# Fitting a nanobody to a helix-turn-helix regulator

How do you grip a surface that is both oily and charged? This site on an Actinomycetes helix-turn-helix transcriptional regulator offers hydrophobic strands and a proline-rich loop, bordered by arginines, a lysine and an aspartate. A binder has to cover the greasy parts without stranding a charge away from water.

The target is: MTDGRQPARPEIKPFCPYYGAAMSLLSKRWAGEILRALVVGPMRFGDFAATIPGITDRVLSQRLKDLEAAELVSREVQPSTPVRIDYRLTPGGEALGAVLLHLNGWALKWITVPGDRSHDRGS

The starting nanobody is: QVQLQESGGGLVQAGGSLRLSCKASGILLKDHIVTWYRQAPGKERELVALIFIDGDTFTVDSVKGRFTISRDNVQNTVYLEMNNLKPEDTAVYYCNAWDIARDKHYWGQGTQVTVSS

Nothing here is measured in a lab: the structures are predicted, and every effect is judged from the model's assessment of the interface. Numbering is sequential along each chain, with no antibody scheme. Each mutant is built on and compared with the working design, the best so far.

## L50R and D56H

What happens with arginine and histidine in CDR2? The nanobody's L50 rests against target V77 and V83, while its D56 forms a salt bridge with target R75.

The mutant ranks far lower, and the model cannot place it reliably. Putting a charge against valines and removing a partner of R75 could both hurt.

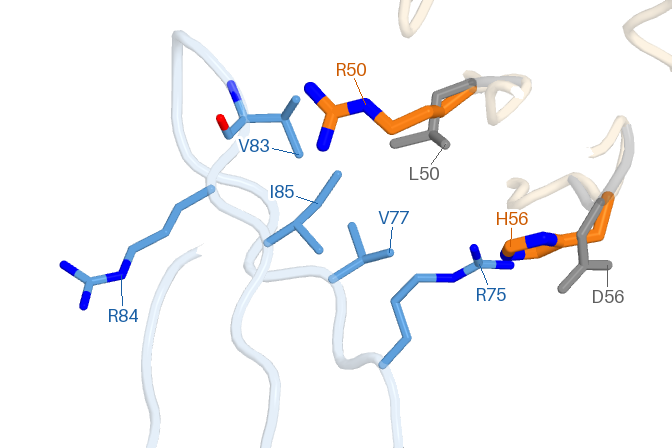
L50R and D56H near target R75, V77 and V83, with the mutant laid onto the earlier pose, old side chains gray, new ones orange and target residues blue. Dashes in these pictures mark polar contacts in a single prediction; the description keeps to bonds found in a majority of the models.

## D56N and W98L

Can D56 give up its charge while W98, which covers target V83 and I85 from CDR3, becomes leucine?

Predicted affinity is lower. N56 only grazes R75, and L98 only grazes V83. Binder D103 gains a salt bridge with target R44, but this apparently cannot offset the lost charge pair and thinner packing.

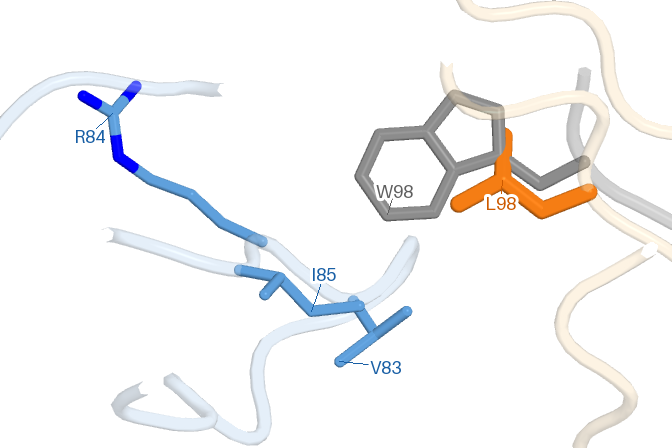
W98L beside target V83, R84 and I85.

## F52H and D56N

What if D56N comes with histidine in place of F52, the CDR2 ring lying across target R75, V77 and I85?

The predicted effect is strongly negative, with no trustworthy binding position. A smaller, more polar ring may cover this patch poorly, on top of the charge lost at 56.

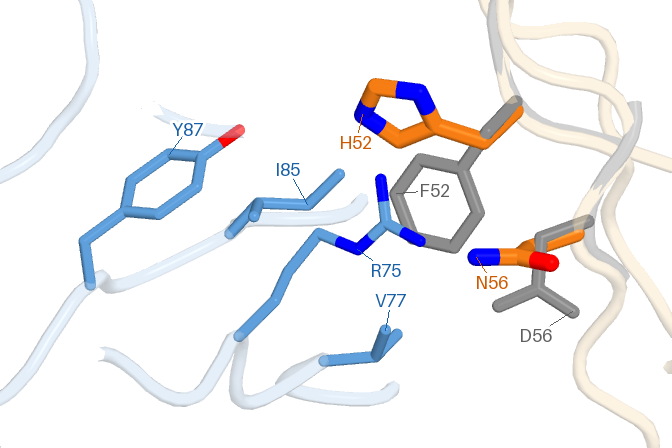
F52H and D56N near target R75, V77 and I85.

## I33Y and W98I

Can bulk move from CDR3 to CDR1? Binder I33 touches target I85, and W98 touches both V83 and I85.

This mutant is expected to be a much weaker binder, and its placement is uncertain. Tyrosine may crowd I85, while isoleucine cannot supply tryptophan's flat face.

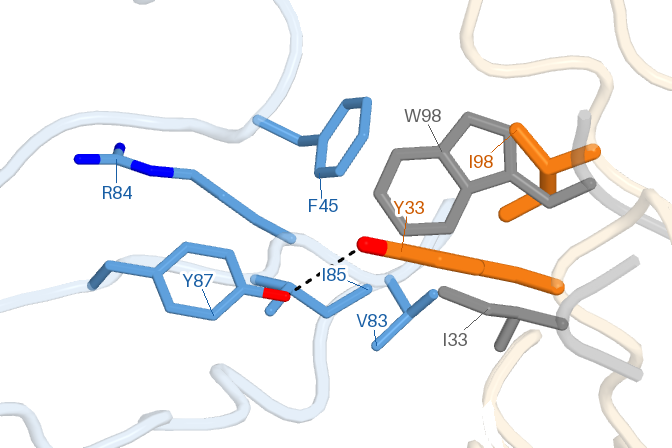
I33Y and W98I around target F45, V83 and I85.

## F52Y and I100V

How much do an added hydroxyl and a lost carbon matter? F52 spans target R75, V77 and I85, and I100 in CDR3 leans on target F45.

Together they are predicted to be very harmful, leaving no dependable pose. The hydroxyl may lack room or a partner, though reduced cover for F45 could also contribute.

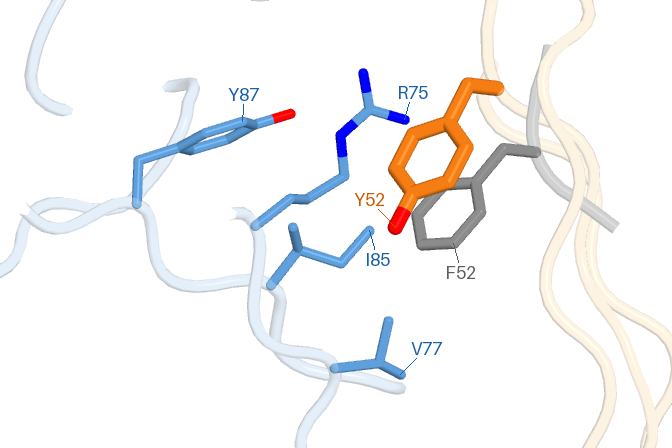
F52Y near target R75, V77 and I85.

## I33V and I100D

What comes of trimming I33, next to target I85, and making I100 acidic beside target F45?

The mutant ranks higher and becomes the working design. V33 still reaches I85. D100 keeps the F45 contact and adds a salt bridge and a backbone hydrogen bond to target R44. Binder D31 also pairs with target R58, although binder D99 now sits near the like-charged target D57. The new charge pairs plausibly explain the gain, but neither replacement is tested alone.

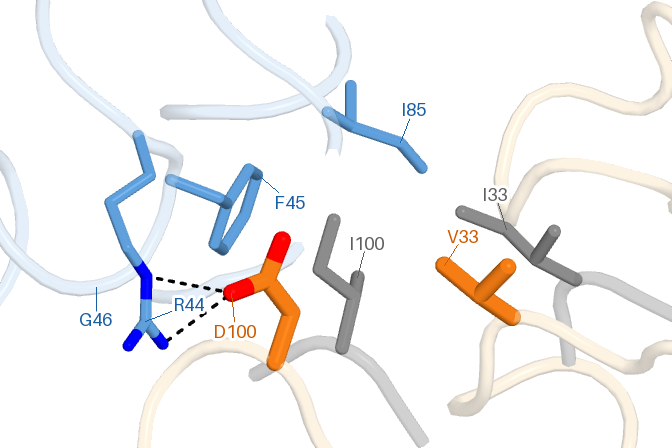
I100D and I33V with target R44, F45, G46 and I85.

## L50I and D54W

Will CDR2 take an isomer at 50 and a large ring at 54? L50 now contacts target V83, while D54 lies against target K65 and pairs with R75.

Predicted affinity is far lower, and no convincing complex emerges. Tryptophan removes an acid from between basic residues, a likely cost, though L50I may share the blame.

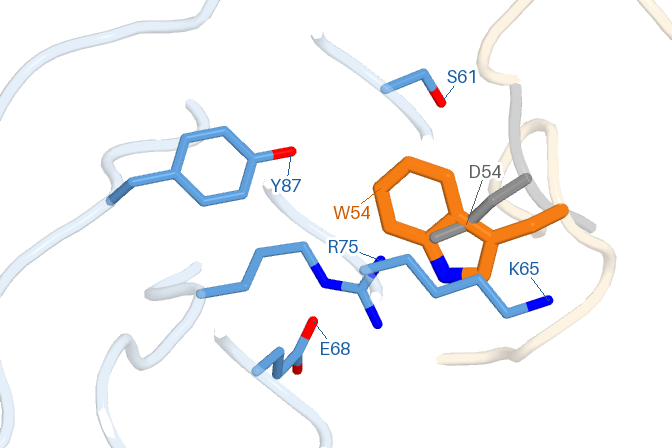
D54W near target K65, E68 and R75.

## L50I and F58L

How does L50I fare alongside leucine in place of F58? The original residues touch target V83 and V77, respectively.

The pair ranks much lower. L58 still meets V77, but I50 only brushes the valines. Framework residues Y37 and L47 also lose their packing against target P82 and V83, respectively. Side-chain shape seems to matter here, even when everything stays hydrophobic.

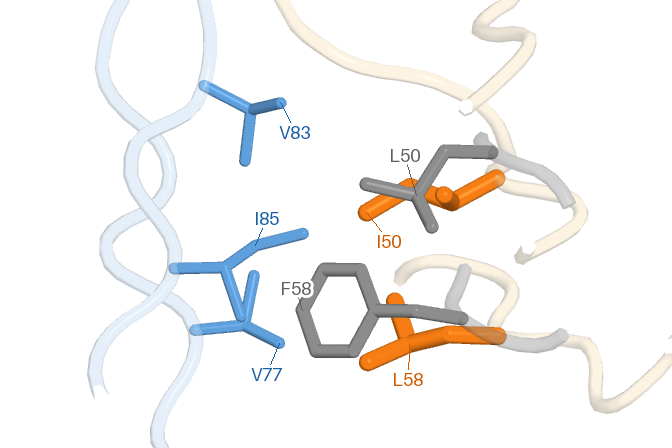
L50I and F58L beside target V77, V83 and I85.

## I53Q and W98F

What about glutamine for I53, which skims target R58 and S61 from CDR2, and phenylalanine for W98, over target V83 and I85?

The predicted effect is positive, so both replacements join the working design. Neither new side chain holds a steady target contact. Instead, L50 shifts from V83 to V77, and D100 makes a backbone-to-backbone hydrogen bond with target G46. Binder D99 no longer sits close to target D57, though the D31–R58 pair is lost. The benefit may come from this resettling.

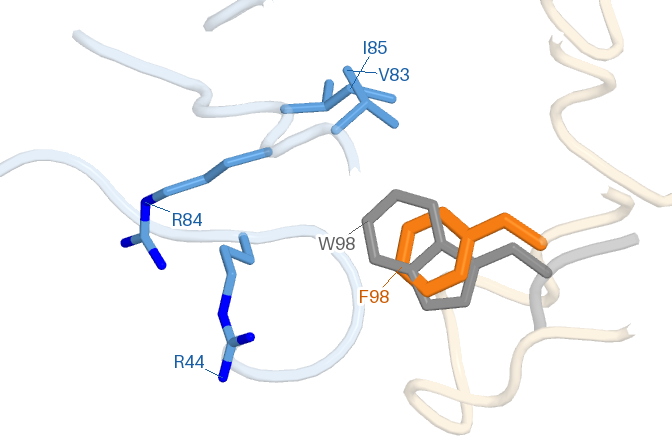
W98F near target R44, V83 and I85.

## V33Y and D100N

Can V33, against target I85, grow into tyrosine while D100 becomes an amide? D100 touches target F45 and bonds to the G46 backbone.

A much weaker binder is expected, and the model finds no reliable fit. Tyrosine may again be too large at 33, and neutralizing 100 could add to the cost.

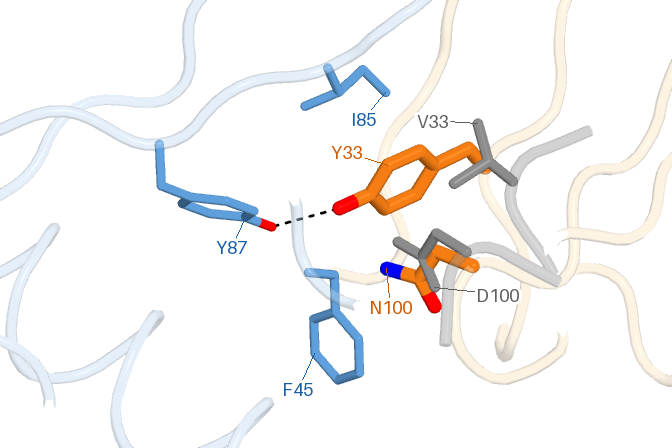
D100N and V33Y near target F45, I85 and Y87.

## L50P and D100K

What follows from proline at L50, which contacts target V77, and a reversed charge at D100, beside target F45 and G46?

The mutant ranks lower and docks differently. P50 now meets target V40, and K100 meets target A98, L101 and H102. Proline may distort the binder's strand, and lysine may be unwelcome near target R44.

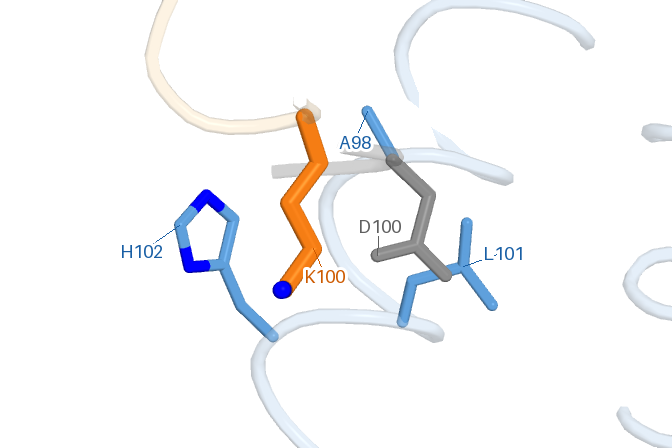
D100K with target A98, L101 and H102, the old binder laid onto the new pose.

## T35N and D103S

Do small polar replacements register at these positions? Binder T35 lightly touches target V83, and D103 in CDR3 forms a salt bridge with target R44.

They are predicted to be harmful. N35 stays just as marginal, while S103 has no lasting target contact, making the missing salt bridge the likelier cause.

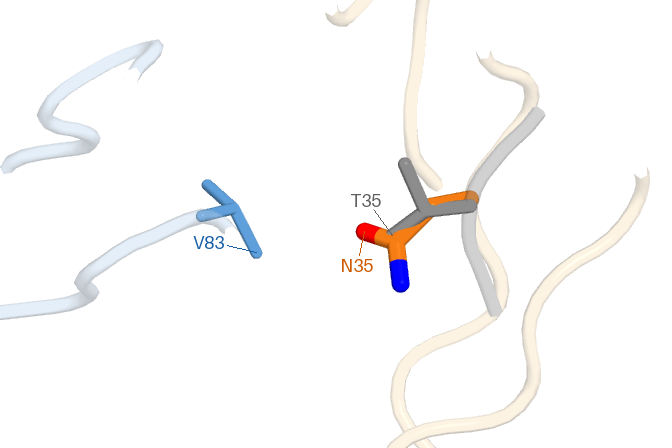
T35N beside target V83.

## F52Y and D103E

What if F52, over target R75, V77 and I85, gains a hydroxyl while D103, the partner of target R44, lengthens to glutamate?

Predicted affinity is much lower, and the docking is unreliable. Since the charge at 103 survives, suspicion falls on the recurring F52Y, although the longer acid could also fit poorly.

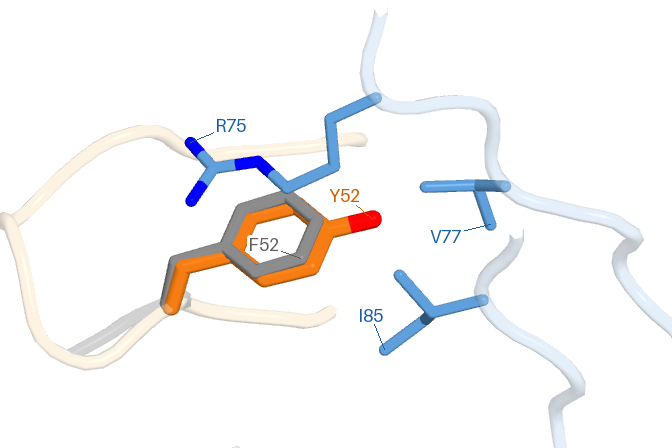
F52Y near target R75, V77 and I85, with the mutant laid onto the earlier pose.

## F52L and D100S

Can leucine stand in for F52 across target R75, V77 and I85, with serine replacing D100 at target F45 and G46?

The predicted effect is large and negative, and the model settles on no clear pose. Leucine lacks the broad ring and serine lacks the charge, so either could be responsible.

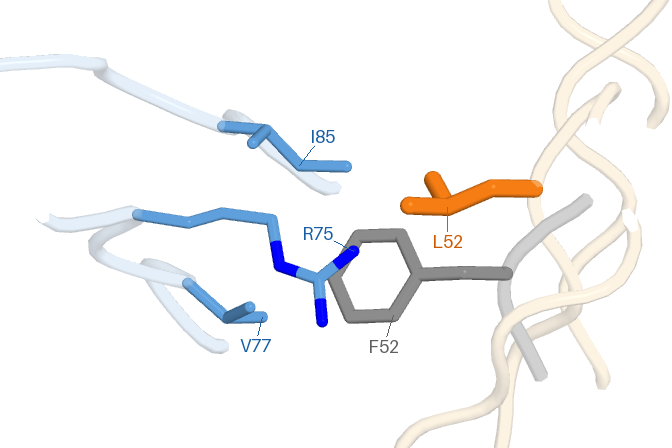
F52L beside target R75, V77 and I85.

## D100L and A101Y

Does target F45 want more hydrophobic company? Binder D100 and A101 both touch it, and D100 also bonds to target G46.

This mutant ranks far lower. Both new residues contact F45, and Y101 reaches target D57, but the G46 bond disappears. The pose shifts, and binder D54 loses target K65. The extra bulk may push the nanobody out of position.

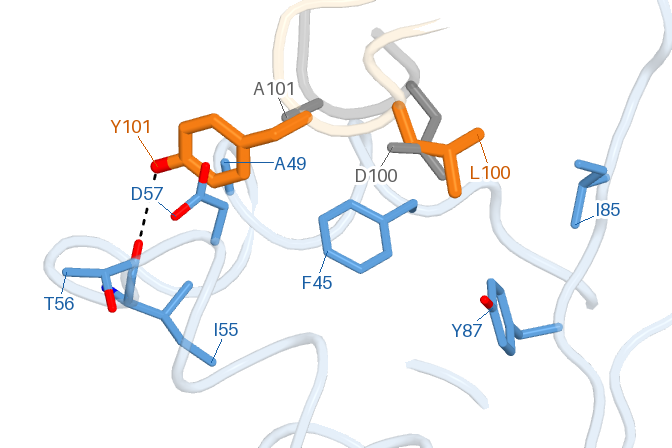
A101Y and D100L near target F45, T56 and D57.

## D103T and H105L

What happens when CDR3 trades D103, paired with target R44, for threonine, and H105, resting on target P82, for leucine?

The changes are predicted to be very harmful, with no credible placement. Threonine cannot form the salt bridge, and leucine may suit proline less well than a ring does.

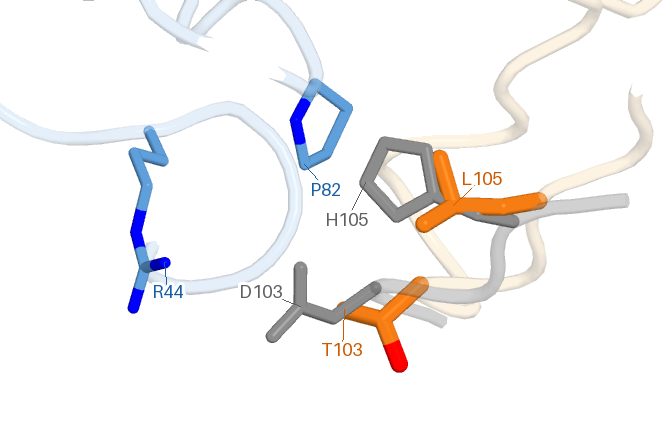
H105L and D103T near target R44 and P82.

## H32Y and V34A

Do replacements in CDR1 matter when the original residues, H32 and V34, have no steady contact with the target?

The mutant is expected to be a stronger binder, and both are kept. Y32 and A34 make no steady contact either, but L50 regains target V83 and F98 reaches target I85. An indirect adjustment is plausible, though the contacts do not show how it arises.

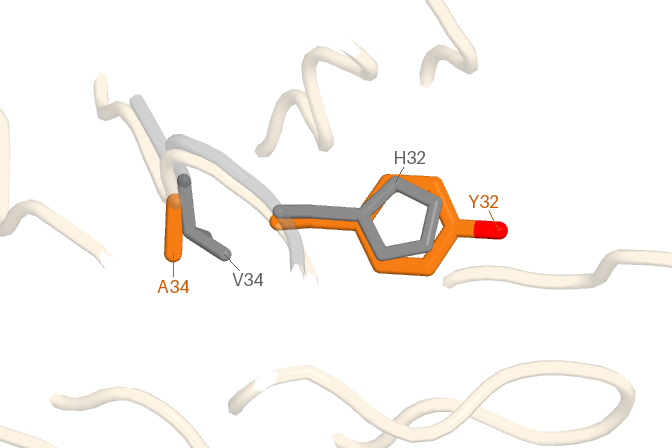
H32Y and V34A, with no target residue close enough to draw.

## What this target wants

The best design carries H32Y, I33V, V34A, I53Q, W98F and I100D. It ranks far higher than the start, with a confidently predicted interface.

Its sequence is: QVQLQESGGGLVQAGGSLRLSCKASGILLKDYVATWYRQAPGKERELVALIFQDGDTFTVDSVKGRFTISRDNVQNTVYLEMNNLKPEDTAVYYCNAFDDARDKHYWGQGTQVTVSS

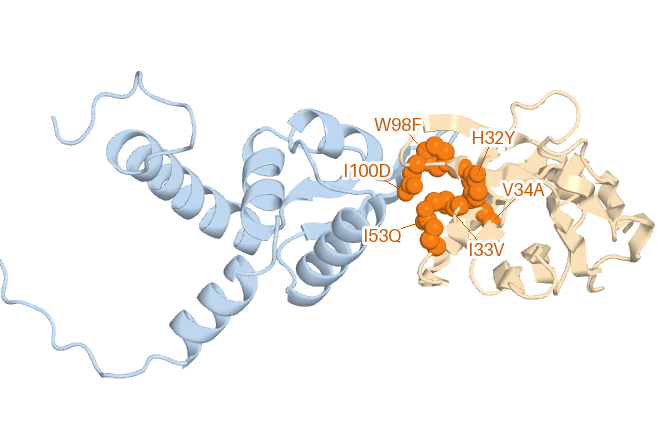
The final complex, with the target pale blue, the binder pale orange and side chains that differ from the start as orange spheres.

The predictions favor closely fitted hydrophobic side chains over target V77, V83 and I85: leucine at binder position 50, phenylalanine at 52, 58 and 98, and a compact residue at 33. Binder H105 and the unvaried framework residues Y37, R45 and L47 hold the target's P79–V83 loop.

Around that core, they favor acids facing the target's arginines: binder D54 and D56 at R75, and D103 at R44. Binder D100 and the small A101 sit against target F45, with D100's backbone bonded to G46.

The models argue against removing those acids, putting tyrosine at 33, adding bulk at 100 and 101, or replacing L50 or F52, even conservatively. Because every mutant carries paired replacements, these preferences for individual positions remain inferences.